# Mutational analysis of a minibinder against an NTF2-related export protein

The surface covered by the binder lay on an NTF2-related export protein from Dictyosteliales. It comprised a helix bearing charged, polar and aliphatic side chains, a neighbouring β-strand and part of a loop. The binder, a 76-residue miniprotein, faced it mainly with its third helix, its first strand and the loop between them.

Target sequence: MFSNLNTNSTNALTEQQKKIIQNTTDKAETFVKDYYYHLYDTNRKEVVKLYKDISISIWNGTECKGITNIEKLLSEIPTSNHSVECYDCQPVTSDDPENPNILIVTSGKVTYNVQSSHSFHHTFLLIKDPTTQNLCISYDCLRLTS

Starting binder sequence: GRISLREFVDQVDAEELAHMSRRELTALLDENGIFALRFHYMERGNERIYRPQTEEGELVVRIDKRRKEAEVEIVR

Computed backbone of the complex, before any changes:
């Protein structure tokens, strides 16, 4: 799970490794603050492009694996408006230290159909797609908490 | 050069912190040799909070957006 966080010392990292981690963190921040929820709320059909066939997406207890099932789930979730109040992001060591994975946890409020409001907690694992060099979602899990 | 997290807190200008973005704070810490591996951000109402996690502990920067004031402390 988060085992790599306990084994790393920042003093052991090279300057290049620190730069990679900071650039990755900046991309993750942009992803959750500016991109993902905005896309989700305004152009839902494009969200599936962020996933791969190996991806697992869980929405409030409903689990879907793969692009076809995730697309279907996304189409069944009501029109939404997310307001992100908090986020945490951190690199997680991968098999390739030049391309760390990213763990992101967000929380905030979501309103469905402009009338049903809930608190939510959302976890993402982002990985780099080796073919496009873009970040994609390997796993995400959203839980309505109120 | 490199300074401790306590030295950073003792030296930093709170007025300057009150106007910083997350990226600017990370850059300032890096200039002082302090690297944050994990980062927590919260913005709710009039308050913005940055909580970078370093090897020496967690720095908490609380910004009052209307007053343009910041408080900073170390949590270990």
């Amino acid at each position: 799970m988060f085992s790599n966080l306990n084994t790393n010392s920042t003093n052991a990292l090279t300057e290049q490794q620190k730069k990679i981690i900071q650039n990755t963190t900046d991309k993750a921040e942009t992803f959750v603050k500016d991109y993902y929820y905005h896309l989700y709320d305004t152009n839902r059909k494009e969200v599936v492009k962020l996933y791969k066939d190996i991806s697992i997406s869980i929405w409030n207890g409903t689990e879907c694996k793969g692009i076809t099932n995730i697309e279907k789930l996304l189409s069944e979730i009501p029109t939404s408006n997310h307001s992100v109040e908090c986020y945490d992001c951190q690199p997680v060591t991968s098999d390739d230290p030049e391309n760390p994975n990213i763990l992101i946890v967000t929380s905030g409020k979501v309103t469905y159909n402009v009338q049903s409001s809930h608190s939510f907690h959302h976890t993402f694992l982002l990985i780099k797609d080796p073919t496009t060099q873009n970040l994609c979602i390997s796993y995400d899990c959203l839980r309505l908490t109120s | 050069g490199r300074i401790s997290l306590r030295e950073f807190v003792d030296q930093v200008d709170a007025e300057e912190l009150a106007h910083m973005s997350r990226r600017e704070l990370t850059a300032l810490l890096d200039e002082n040799g302090i690297f944050a591996l994990r980062f927590h951000y919260m913005e709710r109402g009039n308050e913005r909070i940055y909580r970078p996690q370093t090897e020496e502990g967690e720095l908490v920067v609380r910004i009052d957006k209307r007053r343009k004031e910041a408080e900073v402390e170390i949590v270990r």

All structures and binding effects described here were predicted by computation, and none was measured. In each round a script introduced a mutation into the best design so far, termed the parent, and the variant was compared with that parent.

## Round 1: R22→Y

The main finding for R22→Y was that it weakened the predicted interaction with the target. In the parent, R22 on the binder's third helix formed salt bridges with target D26 and E29 and lay against the latter. Tyrosine lacks the positive charge for such pairing, a plausible cause, although the variant could not be placed reliably enough to establish its contacts. The parent was retained.

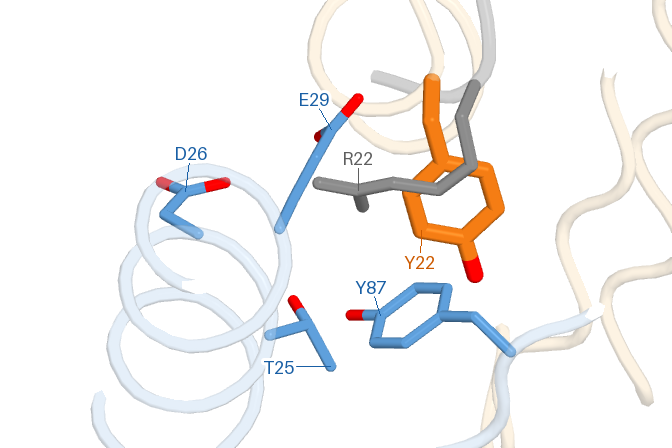
Binder mutation R22→Y, with the old side chain in gray, the new one in orange and target T25, D26, E29 and Y87 in blue. Only one of the repeated predictions is pictured each time, with dashes for its possible hydrogen bonds; a bond that most other predictions lack is treated as absent in the text.

## Round 2: R23→E

The net result of R23→E was essentially unchanged predicted binding. Binder R23, also on the third helix, had formed a salt bridge with target D26 and a hydrogen bond to target T30. Glutamate instead put a like charge near D26, and binder F35 lost contact with target L13. Tolerance of this charge reversal suggested that R23 contributed less than its contacts implied. The mutation was not adopted.

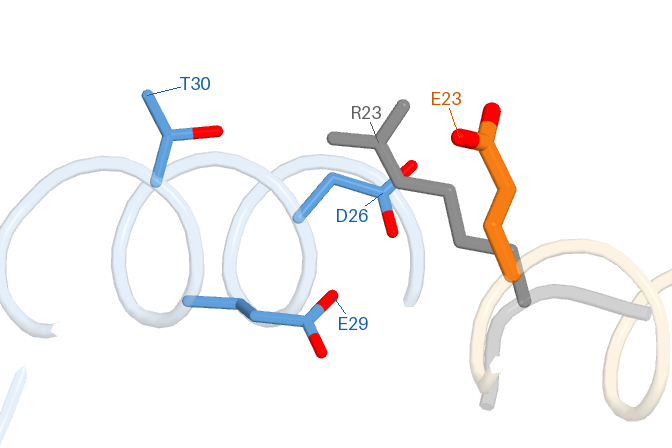
Binder mutation R23→E beside target D26, E29 and T30.

## Round 3: E55→H

With E55→H in place, the binder was expected to bind about as well as before. E55, in a binder loop, had rested against target S9 and T10 and hydrogen-bonded to both, whereas histidine only grazed target T10 and N11. These bonds appeared dispensable, perhaps because water could readily replace them. The parent stayed as it was.

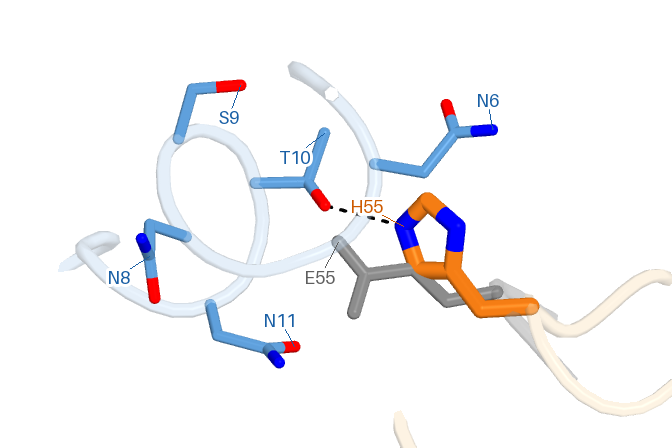
Binder mutation E55→H near target S9, T10 and N11.

## Round 4: R22→N

R22→N, when placed in the parent, shifted predicted binding unfavorably. Asparagine is short and neutral, and could not reproduce the salt bridges from the binder's third helix to target D26 and E29. The modelled arrangement was uncertain, so this explanation rested on chemistry alone. The variant was set aside.

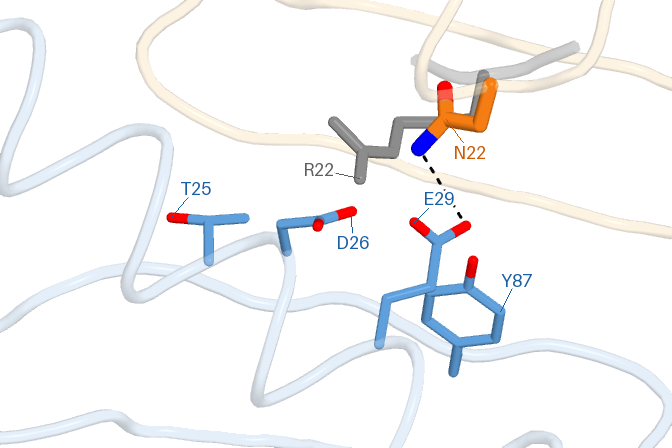
Binder mutation R22→N with target T25, D26, E29 and Y87.

## Round 5: E43→D

Of the parent and the E43→D variant, the better predicted binder was the variant, by a wide margin. Position 43, on the binder's first strand, made a backbone hydrogen bond with target E85 in both designs, and the mutation shortened the side chain without altering its charge.

Elsewhere, binder F39 gained packing against target E29 and Y87, and binder R23 bonded to the backbone of target D26, while binder R22 lost its packing against E29. The shorter side chain may have let the strand settle more favorably, but the local contacts did not explain so large a gain. The variant became the parent.

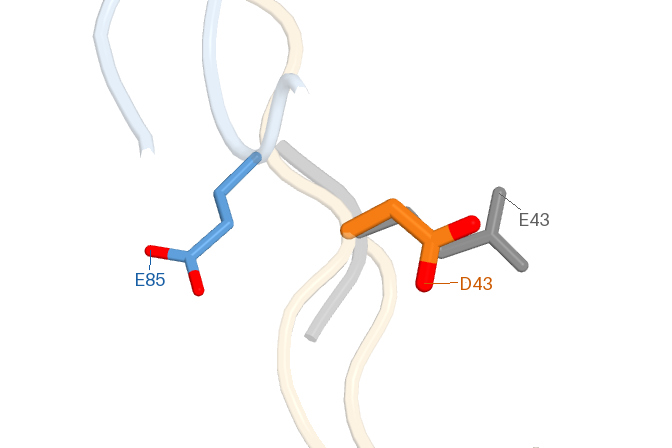
Binder mutation E43→D opposite target E85.

## Round 6: D30→Q

Following D30→Q, the complex was predicted to be less stable. At this position on the binder's third helix, aspartate and glutamine alike made only marginal contact with target Q22. Binder Y41 gained packing against target K33, so the contacts offered no clear reason for the decline. The mutation was discarded.

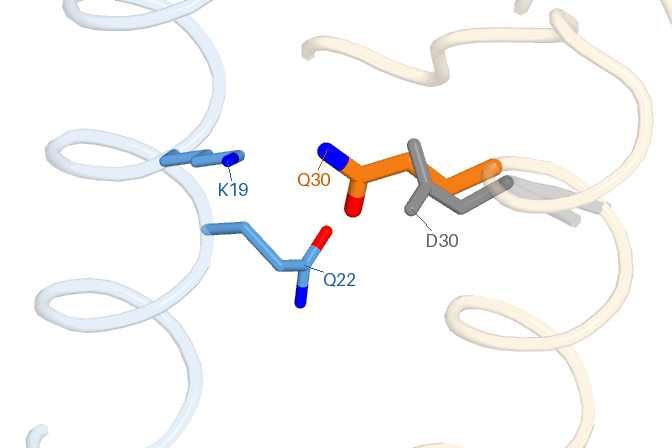
Binder mutation D30→Q near target K19 and Q22.

## Round 7: R22→N

The central observation on R22→N, now tested in the parent carrying D43, was that it greatly weakened the predicted interaction. The salt bridges to target D26 and E29 disappeared, and asparagine merely brushed target E29 and Y87. Binder R38 took up salt bridges with the same acidic residues, but binder R23, F35 and L37 each lost packing. An arginine supplied from the strand apparently could not substitute for the one on the helix, and R22 was kept.

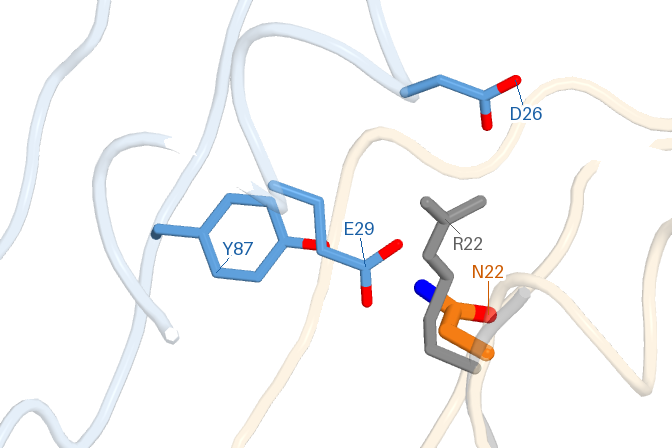
Binder mutation R22→N beside target D26, E29 and Y87.

## Round 8: F35→V

On balance, F35→V improved predicted binding. In the binder loop preceding the first strand, phenylalanine had lain against target K18, I21 and Q22, and valine kept the contacts with K18 and I21. Binder R22 gained packing against target T25, D26 and E29, although binder R23 lost hydrogen bonds and binder L37 drew away from target P91. A smaller hydrophobic residue may have covered this patch adequately while allowing R22 to sit closer to the target helix. V35 was carried forward with D43.

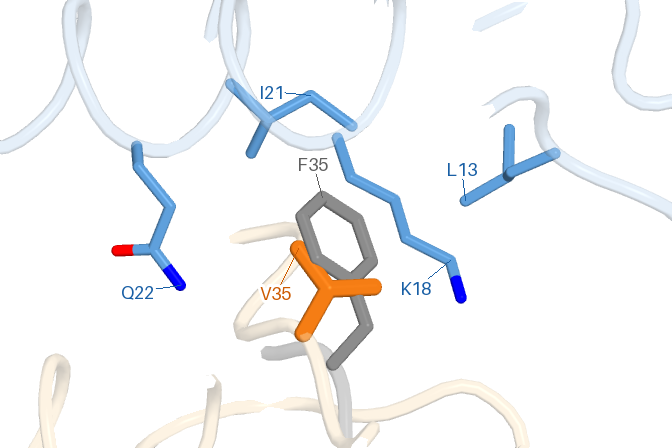
Binder mutation F35→V among target L13, K18, I21 and Q22.

## Round 9: R22→L

With R22→L in place, the binder was expected to bind far worse. Arginine had lain along target T25, D26 and E29, pairing with both acids. Leucine packed against target E29 and Y87 but could form no salt bridge, and binder R23 also lost its bridge to D26. Together with the tyrosine and asparagine results, this suggested a need for a long, positively charged side chain. The parent was retained.

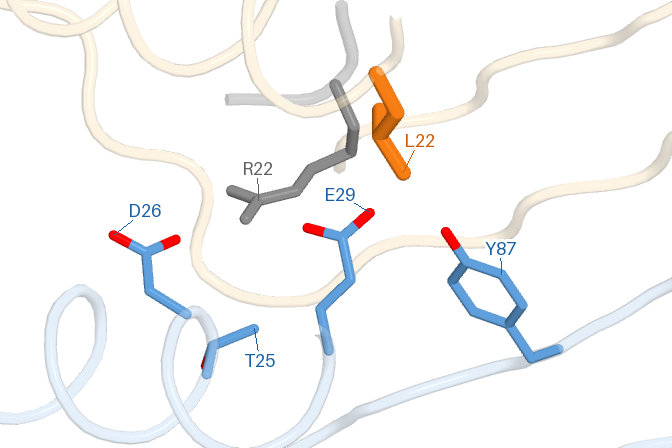
Binder mutation R22→L with target T25, D26, E29 and Y87.

## Round 10: D43→R

Introduced into the parent, D43→R shifted computed binding sharply for the worse. Arginine preserved the strand's backbone bond with target E85, packed against that residue, and added hydrogen bonds to target S83 and the backbone of V84. Binder R23 and F39 also gained contacts, but binder R22 lost its packing along the target helix. Accommodating a long side chain may have disturbed the fit elsewhere, consistent with aspartate also outperforming glutamate. D43 remained.

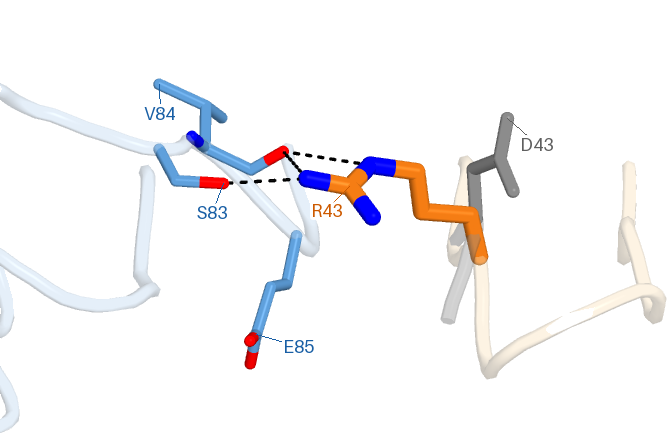
Binder mutation D43→R alongside target S83, V84 and E85.

## Round 11: D30→L

Between the parent and the D30→L variant, the predictions favored the variant. Aspartate had scarcely reached target Q22, whereas leucine packed against both Q22 and target K18. The backbone of binder G33 also gained a hydrogen bond to K18. Lysine and glutamine have aliphatic stems beneath their polar tips, and leucine probably covered these better than either aspartate or the glutamine tried earlier. L30 joined V35 and D43 in the parent.

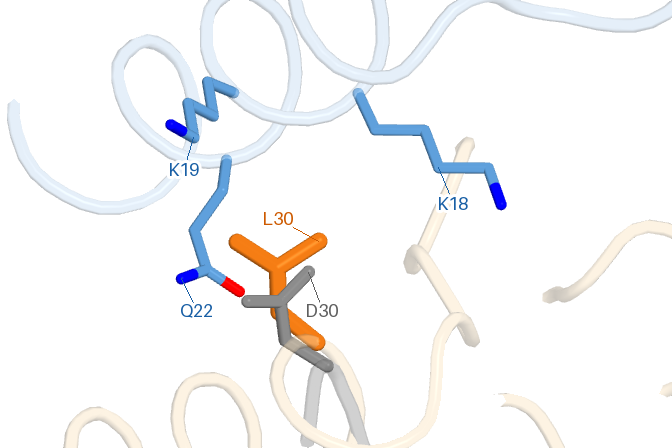
Binder mutation D30→L near target K18, K19 and Q22.

## Round 12: L17→V

After L17→V, the modelled complex was less stable. Neither residue, on the binder's second helix, made persistent contact with the target, and new packing between binder F39 and target Y87 did not explain the loss. Valine is smaller and less suited to helices, so an effect on the binder's own fold was possible. Leucine was kept.

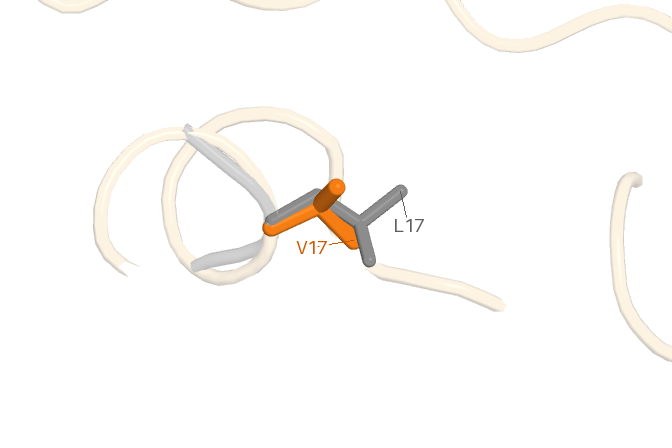
Binder mutation L17→V, with no target residue close enough to be drawn.

## Round 13: M42→L

The key point about M42→L was that it markedly weakened the predicted interaction. Methionine on the binder's first strand had rested on target C86, while leucine made only glancing contact with target E85 and C86. Binder R22 lost its packing on the target helix, although binder R23 gained polar contacts there. The flexible, unbranched methionine probably reached a surface that leucine could not fit. The variant was rejected.

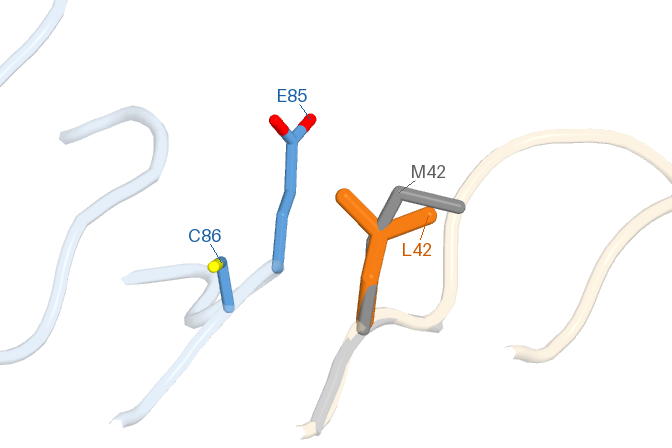
Binder mutation M42→L opposite target E85 and C86.

## Round 14: T26→S

Overall, T26→S left predicted binding about the same. Threonine on the binder's third helix had lightly touched target Q22 and D26. Serine settled against Q22, and binder R23 gained a hydrogen bond to target T30. Either small hydroxyl-bearing residue seemed acceptable, and the parent kept its threonine.

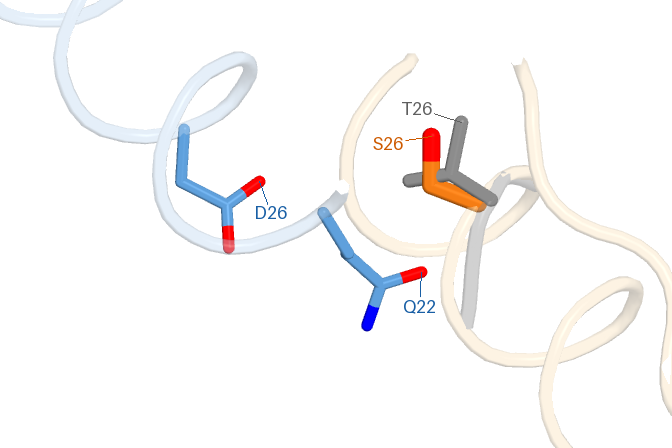
Binder mutation T26→S beside target Q22 and D26.

## Round 15: E31→K

Carrying E31→K, the binder was expected to bind less well. Position 31, on its third helix, had no sustained target contact in either design. Binder R22 lost packing against target T25 and D26, and binder Y41 lost a hydrogen bond to target K33, while binder R23 and F39 gained contacts. The charge reversal presumably acted indirectly, by a route the contacts did not reveal. It was not carried forward.

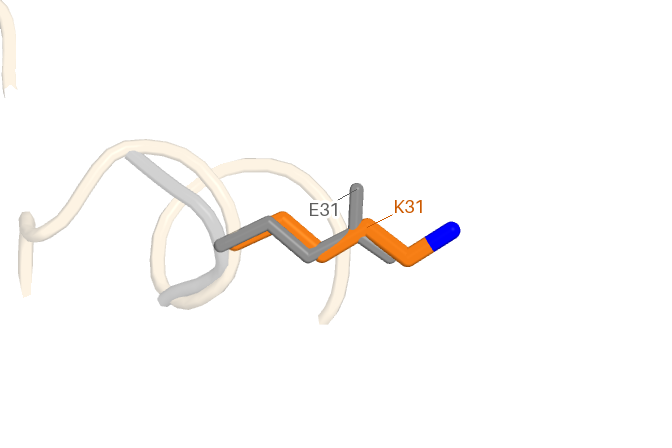
Binder mutation E31→K, with no target residue near enough to appear.

## Round 16: R44→Y

R44→Y, once placed in the parent, produced a large unfavorable shift in predicted binding. Arginine on the binder's first strand had lain against target E85 and formed a salt bridge with it, whereas tyrosine hardly reached that residue. Binder R22 also lost packing against target D26, while binder R23 gained polar contacts. Loss of the charge pair with E85 was the simplest explanation, and R44 was retained.

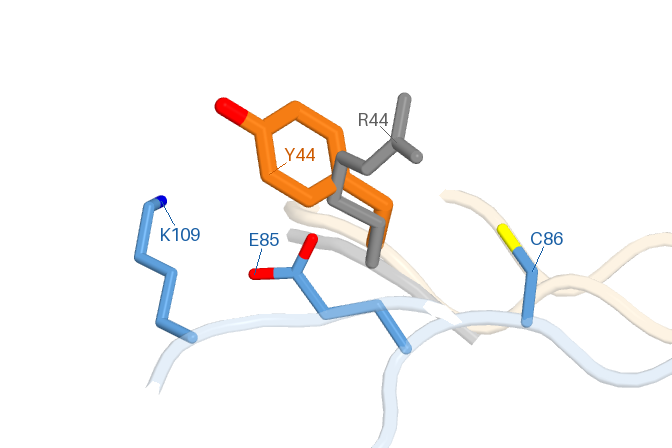
Binder mutation R44→Y with target E85, C86 and K109.

## Round 17: L37→Y

Of the parent and the L37→Y variant, the parent was by far the better predicted binder. Leucine on the binder's first strand had sat loosely among target L13, I21, Q90 and P91. Tyrosine instead lay against target F2, and binder R22 lost its packing on the target helix as binder R23 gained polar contacts. The larger, more polar ring may have fitted this space poorly and displaced the binder. The mutation was discarded.

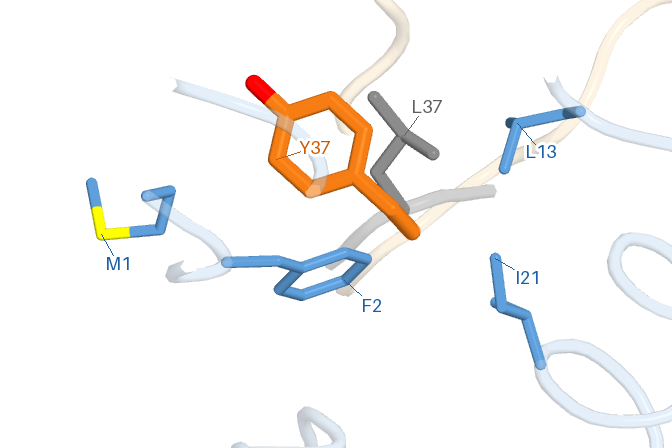
Binder mutation L37→Y near target M1, F2, L13 and I21.

## The final design and the preferences of the target

The best design overall was that of round 11, carrying D30→L/F35→V/E43→D. It was predicted to bind far better than the starting design, and its interface was modelled with confidence.

Final binder sequence: GRISLREFVDQVDAEELAHMSRRELTALLLENGIVALRFHYMDRGNERIYRPQTEEGELVVRIDKRRKEAEVEIVR

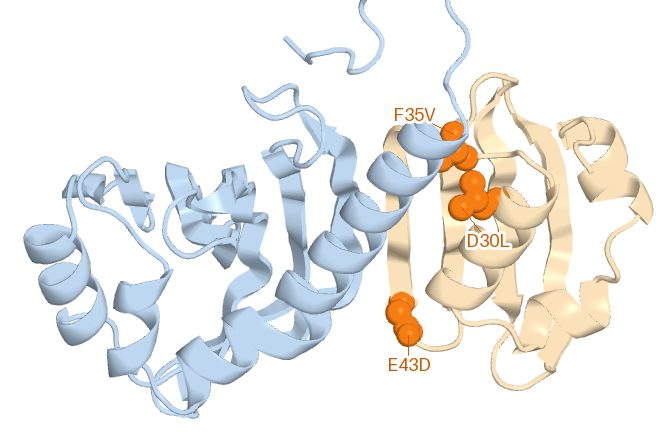
The final complex, with the target in pale blue, the binder in pale orange and the side chains that differ from the start as orange spheres.

Along the target strand, the predictions favored backbone pairing of binder F39, Y41 and D43 with target C89, Y87 and E85, respectively. Beside that pairing, they preferred a flexible methionine at binder position 42 against target C86, a short aspartate at 43, and an arginine at 44 to meet target E85. Binder residues 38 to 41 also made side-chain contacts but were never varied.

Along the target helix, the predictions favored arginine at binder position 22, paired with target D26 and E29, and aliphatic residues near target K18, I21 and Q22, namely leucine at binder position 30 and valine at 35. Binder positions 23, 26 and 55 tolerated the substitutions tried. The changes to avoid in the binder, on this computed evidence, were neutral residues at 22 or 44, leucine at 42, long side chains at 43, glutamine at 30 and aromatic bulk at 35 or 37, together with valine at 17 and lysine at 31, which lowered predicted binding without steadily touching the target.